Client: My target is a hemerythrin-like domain-containing protein from Pseudomonadota: MVHTTTKIIREEHAALSAMLRSILLLLAQHRRQGTLPDFGALRAMLFYVDEFPEKRHHRKETELLFPKLRARTPLSRELLDRLDDDHARGERKIREVEHALLGFEMIGEPRRQAFEQAAERYVDFYLAHMAMEEREILPLAERVLTDDDWADLDAAFRANQDPLTGCEPEADYRALFTRIVNAVPAPIGLGAAS

The starting minibinder is: SKYLNLKGKLLEAKEEGEDLIAIIEYKGNKIRIRFKLDGKVIIKVLDGDFDSFLSAFIDALKSGDNYVYMELDRETKTLSSPFLTSRFPFEFE

The predicted pose of the binder on its target:
């Protein structure tokens, strides 16, 4: 049986994966053309990543899912410790990407490569992280969590879904998501591959 | 939407080690913004009215959904926050 929590996690991973790949696609296109990217759109995309995956998605895992797994089996301890460490490293990496973006915007072409490399490292890191969770954590949760565990998780995960998974965005963020949707290539956005 | 772009005229951009420095004109004030690698932002009013800047800056940050921890030093006309880069929606004119 596929629980609501597992479905939401996979949906959020798919949306984040598409966003992260779209960043690299956008950067590769501008690199080939010798053009500058839309810095406002990149800033909006990084703000999204910081606000929802780094802040909300990882917190649901760290504060809700992982503690329940730790309570059910001591065999998960090393794996969960690594994944929690990945969450902390991801927070540092997104700061580095944001800093590099400012450098590219403020200083110009001499900082393009530094930003592109920081973005590529972050995307590669995060894609590998999500793959590890889906390969190792989700099957473990299906084996060891109780019906009461799933009832608690399902209620909490429904309440805090990522807007890019099709949930109605909060009114305060609607303009942000409109800018992202219009600037990014499919499947996340409606923008043309520039 | 509460996502705001703070707009200032960029007068100078430079690096100091890993720090990025923008000197901008914002609402009649000349300010220095220091962006640190870890995401910390330090703002100093170089020329102008610190209280007027602070009022305008707080108005610009009223998003309703975010807490930003700030350290205020009126003697040095300095404002800093460990979380500002992603929460400091900033554009250069």
């Amino acid at each position: 049986m596929v629980h609501t929590t597992t479905k939401i996690i996979r949906e959020e991973h798919a949306a984040l994966s598409a966003m992260l790949r779209s960043i690299l696609l956008l950067l590769a296109q501008h690199r080939r053309q010798g053009t500058l990217p839309d810095f406002g759109a990149l800033r909006a995309m990084l703000f999204y990543v910081d606000e929802f995956p780094e802040k909300r998605h990882h917190r649901k895992e760290t504060e809700l899912l992982f503690p329940k797994l730790r309570a059910r089996t001591p065999l998960s301890r090393e794996l969960l410790d690594r994944l929690d460490d990945d969450h902390a490293r991801g927070e540092r990496k997104i700061r580095e990407v944001e800093h590099a973006l400012l450098g590219f915007e403020m200083i110009g072409e001499p900082r393009r490569q530094a930003f592109e490399q920081a973005a590529e490292r972050y995307v590669d890191f995060y894609l590998a992280h999500m793959a590890m969770e889906e390969r190792e954590i989700l099957p473990l949760a299906e084996r060891v969590l109780t019906d009461d565990d799933w009832a608690d998780l399902d209620a909490a995960f429904r309440a805090n879904q990522d807007p890019l998974t099709g949930c109605e965005p909060e009114a305060d963020y609607r303009a942000l998501f409109t800018r992202i949707v219009n600037a990014v290539p499919a499947p996340i956005g409606l923008g043309a591959a520039s | 939407s509460k996502y705001l772009n703070l707009k200032g005229k960029l007068l100078e951009a430079k690096e100091e080690g890993e720090d990025l420095i923008a000197i901008i004109e914002y609402k009649g004030n000349k300010i220095r913004i220091r962006f640190k690698l870890d995401g910390k932002v330090i703002i100093k009013v170089l020329d102008g009215d610190f209280d007027s800047f602070l009022s305008a800056f707080i108005d610009a940050l009223k998003s309703g959904d975010n807490y930003v921890y700030m350290e205020l030093d009126r003697e040095t006309k300095t404002l800093s926050s460990p979380f500002l880069t992603s929460r400091f929606p900033f554009e250069f004119e």

Where does it sit?

Consultant: On a mostly helical surface. The target offers a greasy patch at Leu102, Met106 and Ile107 beside His99, and another at Phe47 and Leu176, with charged residues around them. All structures and outcomes here are computed, not measured.

Client: Take that design as the baseline. Is E18Y+K36M+L37I+D38I predicted to gain or lose affinity? The Glu18 and Lys36 backbones hydrogen-bond to target His99, Leu37 rests against it and Glu96, and Asp38 grazes Arg95.

Consultant: It is predicted to lose a great deal. No reliable pose emerges, so the cause is unclear, though these edits cluster around His99.

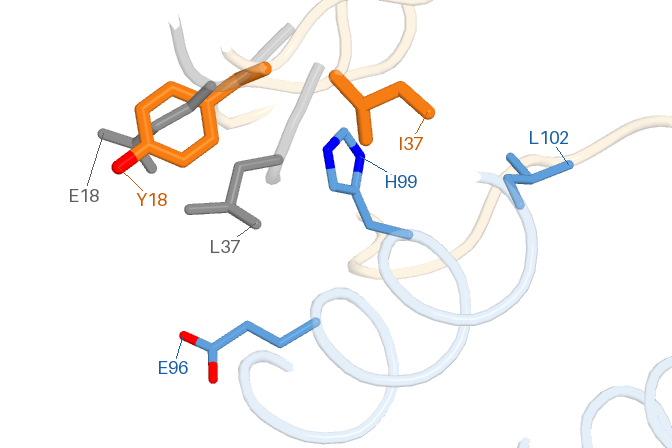
E18Y and L37I overlaid on the earlier pose near target Glu96, His99 and Leu102, with old side chains gray, new ones orange and target residues blue. Each close-up shows one of several predicted models, with close polar atoms joined by dashes; the text goes by what most predictions agree on, which may be fewer bonds.

Client: Is S1M+Y3F+L37I+T85S predicted to bind more tightly or loosely? Tyr3 lies against target Phe47 and Leu176, Leu37 against His99; Ser1 and Thr85 make only glancing contact.

Consultant: Far more loosely, by prediction, again without a dependable pose. Both variants share L37I, but neither isolates it.

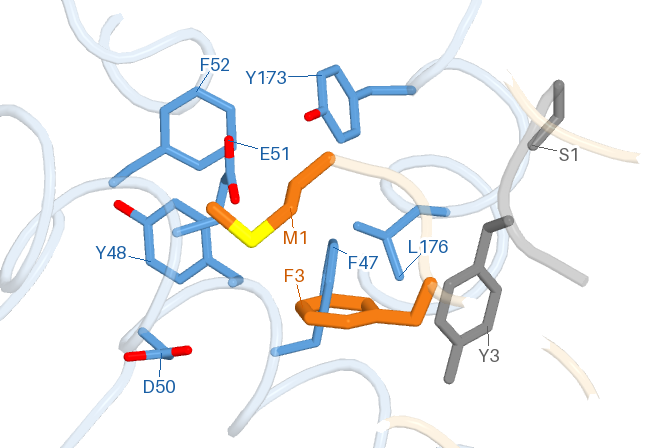
Y3F and S1M overlaid on the earlier pose near target Phe47, Tyr173 and Leu176.

Client: Rank Y3D+L37Q+S86Y+F92N against the baseline. Besides the Tyr3 and Leu37 contacts, Ser86 hydrogen-bonds to target Asp50, and Phe92 covers Glu105 and Met106.

Consultant: The baseline is predicted stronger. Gln37 still meets target His99, but Asp3 and Tyr86 hardly engage, Asn92 lets go, and Arg87 loses its salt bridge to target Glu51. Small polar groups probably cannot replace the rings at 3 and 92.

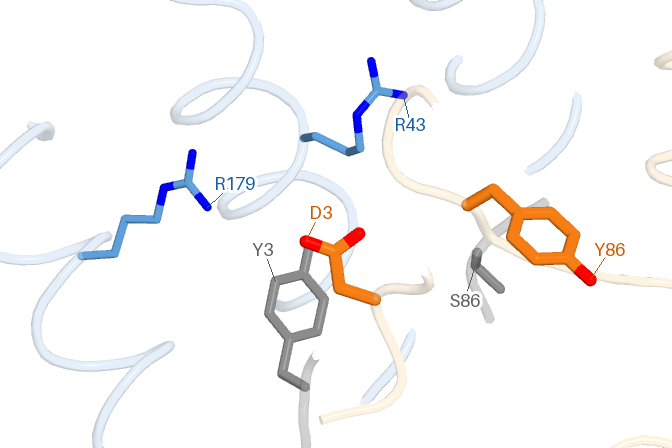
S86Y and Y3D near target Arg43 and Arg179, with the old binder overlaid on the new pose.

Client: What happens with G8A+F35Y+I42T? Only Phe35 touches the target, at Leu102 and Met106.

Consultant: Predicted binding goes up, making this the baseline. Tyr35 keeps that packing, Tyr3 adds target Ala44, and Glu91 pairs with target Arg179. The binder may sit better, but no single edit can be credited.

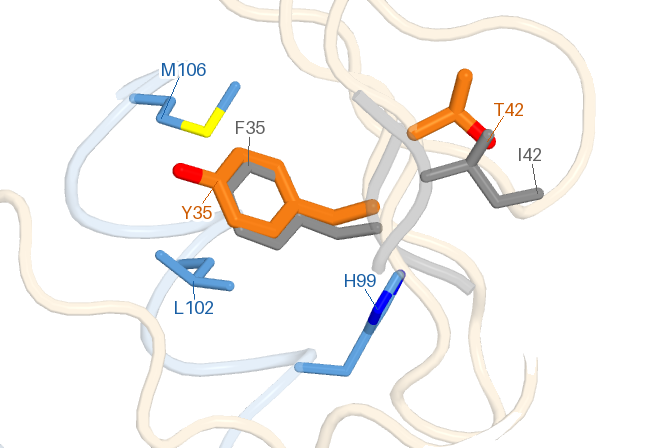
F35Y and I42T, with target His99, Leu102 and Met106.

Client: Gain or loss for L20Y+A22L+K36L+S86Y? Leu20 spans target His99, Leu102, Gly103 and Met106. Ala22 meets Met106, Lys36 brushes His99, and Ser86 now hydrogen-bonds to Glu98.

Consultant: A large predicted loss. Tyr20 and Tyr35 both miss target Met106, and Tyr86 loses the hydrogen bond. Extra bulk at 20 and 22 may prop the sheet off the helix.

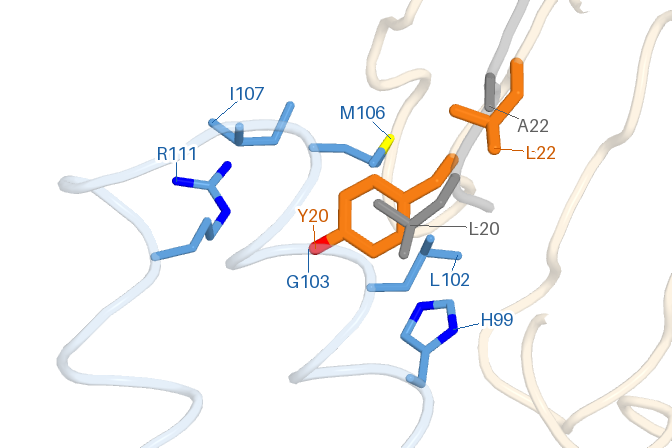
L20Y and A22L by target His99, Leu102, Gly103 and Met106.

Client: Is E15D+E18D+A22I expected to be tighter or looser? Glu15 touches target Ile107 and pairs with Arg111; Glu18 bonds to His99, and Ala22 faces Met106.

Consultant: Much looser in the model. Asp15 keeps the salt bridge but not Ile107, and Asp18 only skims His99. Ile22 touches Met106 while Tyr35 loses it, again suggesting crowding.

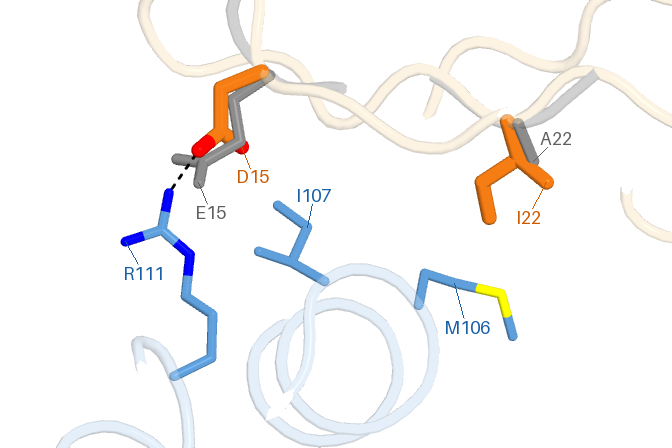
E15D and A22I by target Met106, Ile107 and Arg111.

Client: Which ranks higher, N5V+K36S+L61V+V68S or the baseline? Asn5 grazes target Arg179 and Lys36 His99; the others make no lasting contact.

Consultant: The variant is predicted stronger and becomes the baseline. Tyr3 gains target Ala175 and loses Arg43, while Ser86 hydrogen-bonds to target Arg95. The edited residues scarcely touch the target, so any benefit seems indirect.

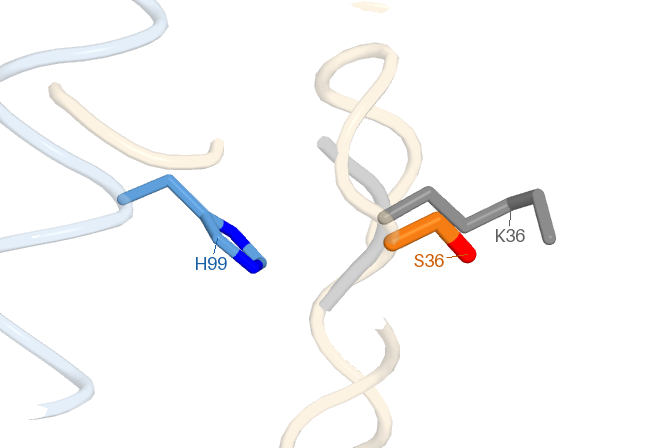
K36S beside target His99.

Client: What does S1K+Y3R+L37Y do? Ser1 brushes target Asp172 and Leu37 meets His99. Tyr3 nestles among target Ala44, Phe47, Ala175 and Leu176, hydrogen-bonding to Arg179.

Consultant: Predicted binding drops sharply. Lys1 adds little and Tyr37 stays on His99. Arg3 keeps Phe47 but loses Leu176 and approaches target Arg43, so repulsion may compound poorer packing.

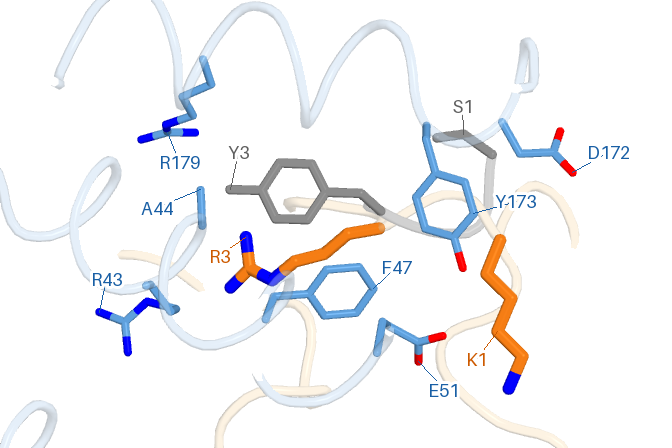
Y3R and S1K near target Arg43, Phe47 and Asp172.

Client: Would V5N+Y35R+R87K gain or lose? Val5 is off the interface, Tyr35 covers target Leu102 and Met106, and Arg87 lies on target Phe47, pairing with Asp50 and Glu51.

Consultant: Neither; predicted affinity holds, and the baseline stays. Arg35 gives up Met106 but bonds to target Glu98 and His99, perhaps compensating. Lys87 pairs with Asp50 and Glu98.

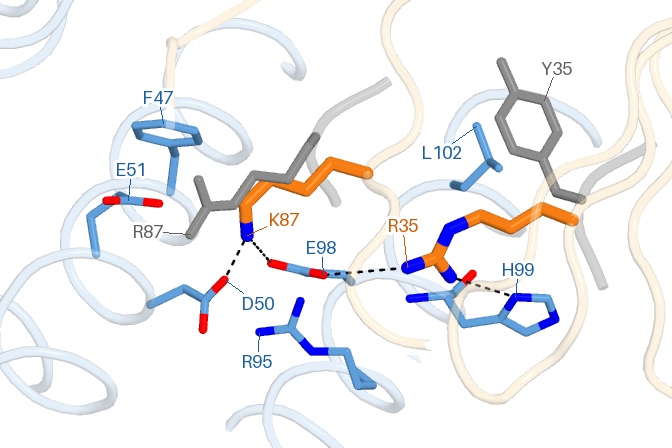
R87K and Y35R among target Phe47, Asp50, Glu98 and His99.

Client: Is the prediction tighter or looser with Y3F+Y35K+R87K+E91R? Positions 3, 35 and 87 start as just described, and Glu91 pairs with target Arg43 and Arg179.

Consultant: Far looser, as modelled. Phe3 keeps much of the packing but cannot hydrogen-bond, Lys35 misses target Met106, and Lys87 retains Glu51. Arg91 turns attraction to Arg179 into repulsion, a plausible contributor.

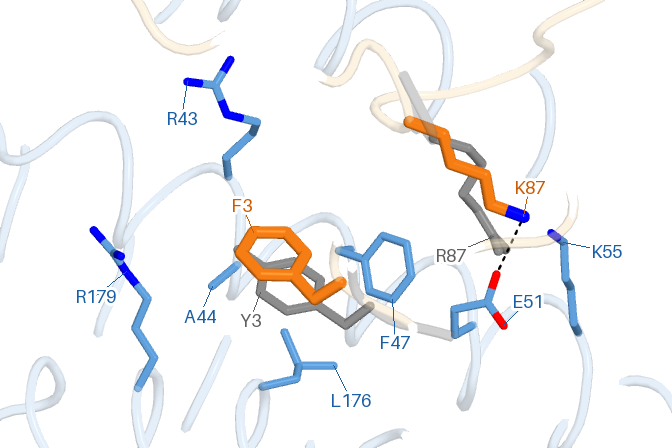
Y3F and R87K near target Phe47, Glu51, Leu176 and Arg179.

Client: Rank S1Y+K14H+R87K. Ser1 grazes target Asp172, Lys14 grazes Ile107, and Arg87 pairs with Asp50 and Glu51.

Consultant: The predictions look equivalent, so the baseline stands. Tyr1 makes a backbone hydrogen bond to target Tyr173, His14 stays peripheral, and Lys87 keeps both salt bridges. Either positive side chain seems to serve at 87.

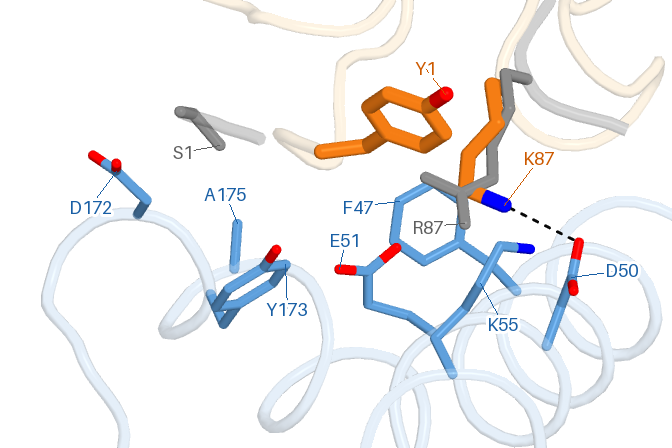
R87K and S1Y near target Asp50, Glu51 and Tyr173.

Client: What happens with Y67P+S81P+F88V? None of these loop residues steadily touches the target.

Consultant: Computed binding rises, giving a new baseline. The replacements stay off the interface, but Leu10, Leu84 and Pro89 now reach target Met106, Arg95 and Arg43, respectively. Prolines can stiffen loops, though the contacts don't establish that explanation.

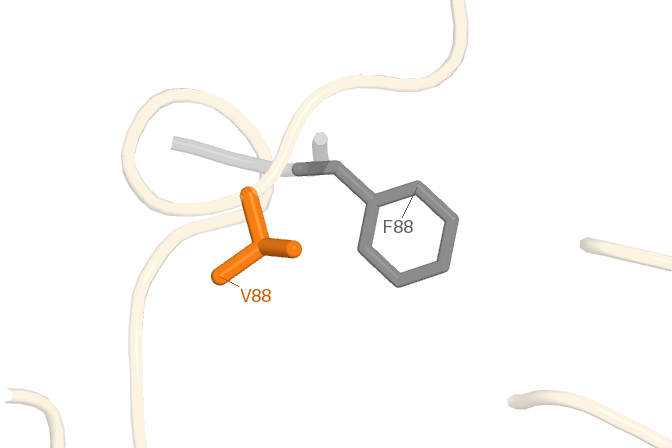
F88V, with no target residue close enough to draw.

Client: Gain or loss for L4T+I24V+G64S? These also lack steady target contacts.

Consultant: Probably neither, by prediction, and the baseline remains. The new residues stay clear too. Leu10 slips off target Met106 at little apparent cost.

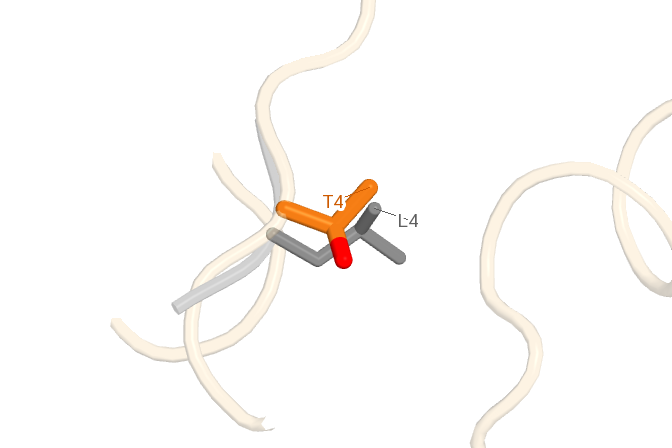
L4T, with no target residue near enough to show.

Client: Is K2R+Y3S+L20A modelled as tighter or looser? Lys2 pairs with target Glu170 and joins Asp172 backbone to backbone. Tyr3 covers target Phe47 and Leu176 and bonds to Ala44's backbone; Leu20 covers His99, Leu102 and Gly103.

Consultant: Predicted to be much looser, with no trustworthy pose. Shrinking residues 3 and 20 plausibly strips packing from both greasy patches.

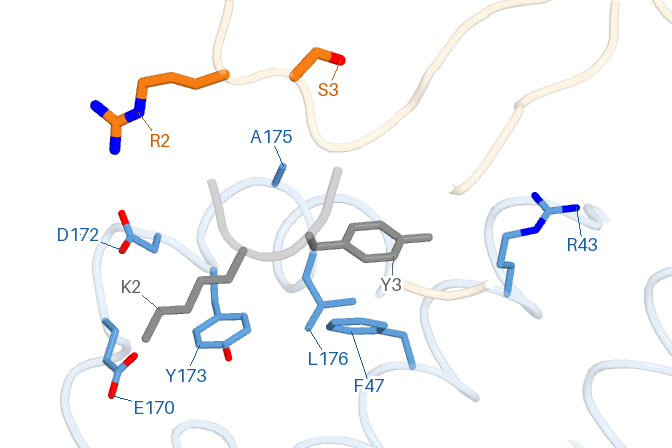
K2R and Y3S overlaid on the earlier pose near target Phe47, Glu170 and Asp172.

Client: How does Y3D+K14Q+P89A+E91L rank? Tyr3 occupies the target's Phe47 patch, Lys14 skims Ile107, Pro89 meets Arg43, and Glu91 pairs with Arg43 and Arg179.

Consultant: The baseline is predicted far stronger. Gln14 and Ala89 keep their contacts, but Asp3 and Leu91 disengage, and the binder's N-terminus loses its hydrogen bonds to target Asp172. Losing the ring and the salt bridges probably loosens that side.

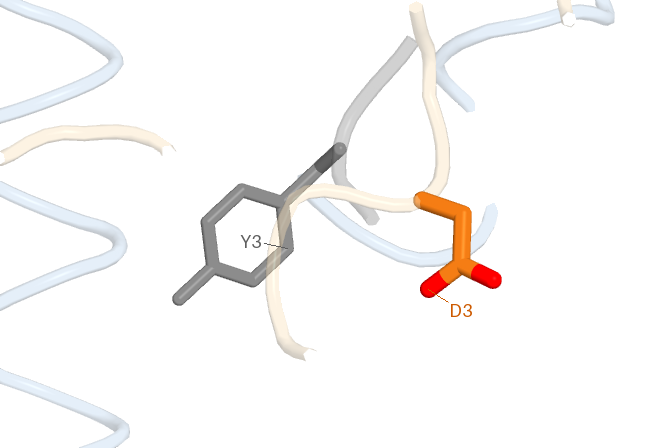
Y3D, with the old binder overlaid on the new pose and no target residue close enough to draw.

Client: What does L10M+E91D+F92Y do? Leu10 meets target Met106, Phe92 covers Glu105 and Met106, and Glu91 bridges Arg43 and Arg179.

Consultant: Expected binding falls steeply. Met10 and Tyr92 barely reach the target, Asp91 keeps only Arg43, and the N-terminal bonds to Asp172 disappear. Even conservative edits can apparently spoil reach and fit.

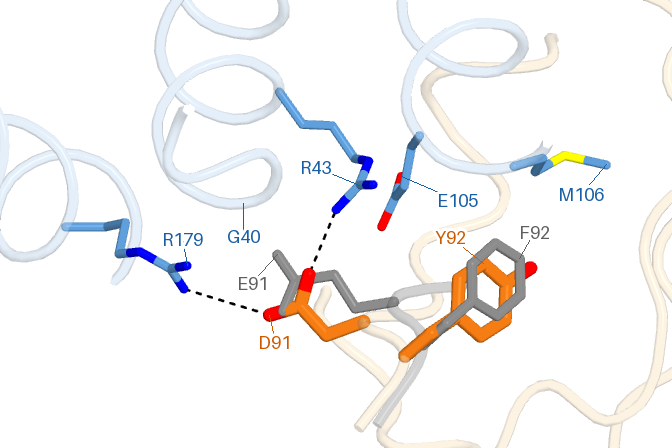
E91D and F92Y near target Arg43, Glu105, Met106 and Arg179.

Client: Gain or loss for S1H+Y3M+E15Q+L20D? Ser1 bonds to target Asp172's backbone, Glu15 pairs with Arg111, and Tyr3 and Leu20 cover the greasy patches.

Consultant: A large predicted loss, without a credible pose. Gln15 cannot form a salt bridge, and Asp20 would put charge against nonpolar surface; either could contribute.

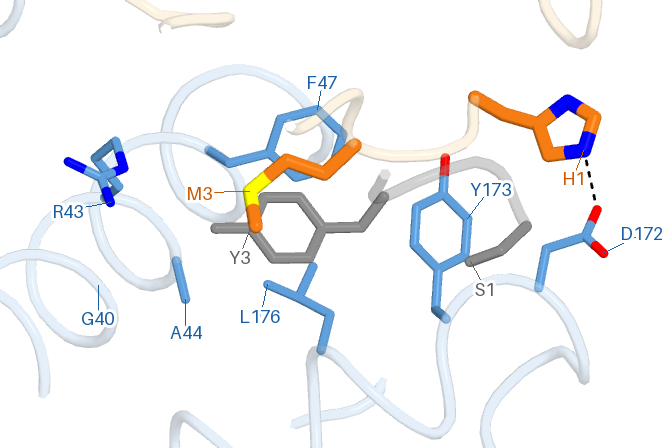
Y3M and S1H near target Phe47, Asp172 and Leu176.

Client: Which design comes out best?

Consultant: The one carrying G8A+F35Y+I42T, N5V+K36S+L61V+V68S and Y67P+S81P+F88V. It is predicted to bind far better than the start, with a confidently modelled interface: SKYLVLKAKLLEAKEEGEDLIAIIEYKGNKIRIRYSLDGKVTIKVLDGDFDSFLSAFIDAVKSGDNPSYMELDRETKTLSPPFLTSRVPFEFE

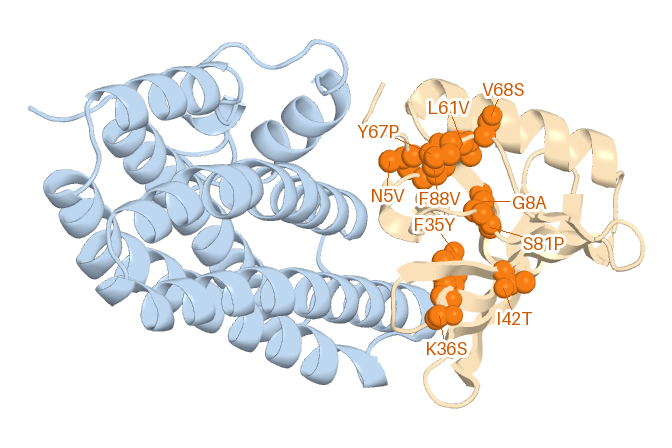
The final complex, with the target pale blue, the binder pale orange and side chains changed from the start as orange spheres.

Client: So what does this target want?

Consultant: The predictions favor tyrosine at binder position 3, against target Phe47 and Leu176, with Ser1 and Lys2 holding Asp172. Along the target's His99 to Met106 stretch, they favor Leu20, a small Ala22, Leu37 and Phe92. Position 35 suits tyrosine, though arginine appears tolerable.

Around the edges, they favor full-length glutamates at 15 and 91, facing target Arg111 and Arg43/Arg179, and arginine or lysine at 87, facing Glu51.

They disfavor replacing Tyr3, resizing or charging Leu20, enlarging Ala22, and shortening those glutamates or removing their charge. These edits always came in groups, so each lesson is an inference. The predicted gains all came from variants that kept the main packing and mostly changed residues outside the interface.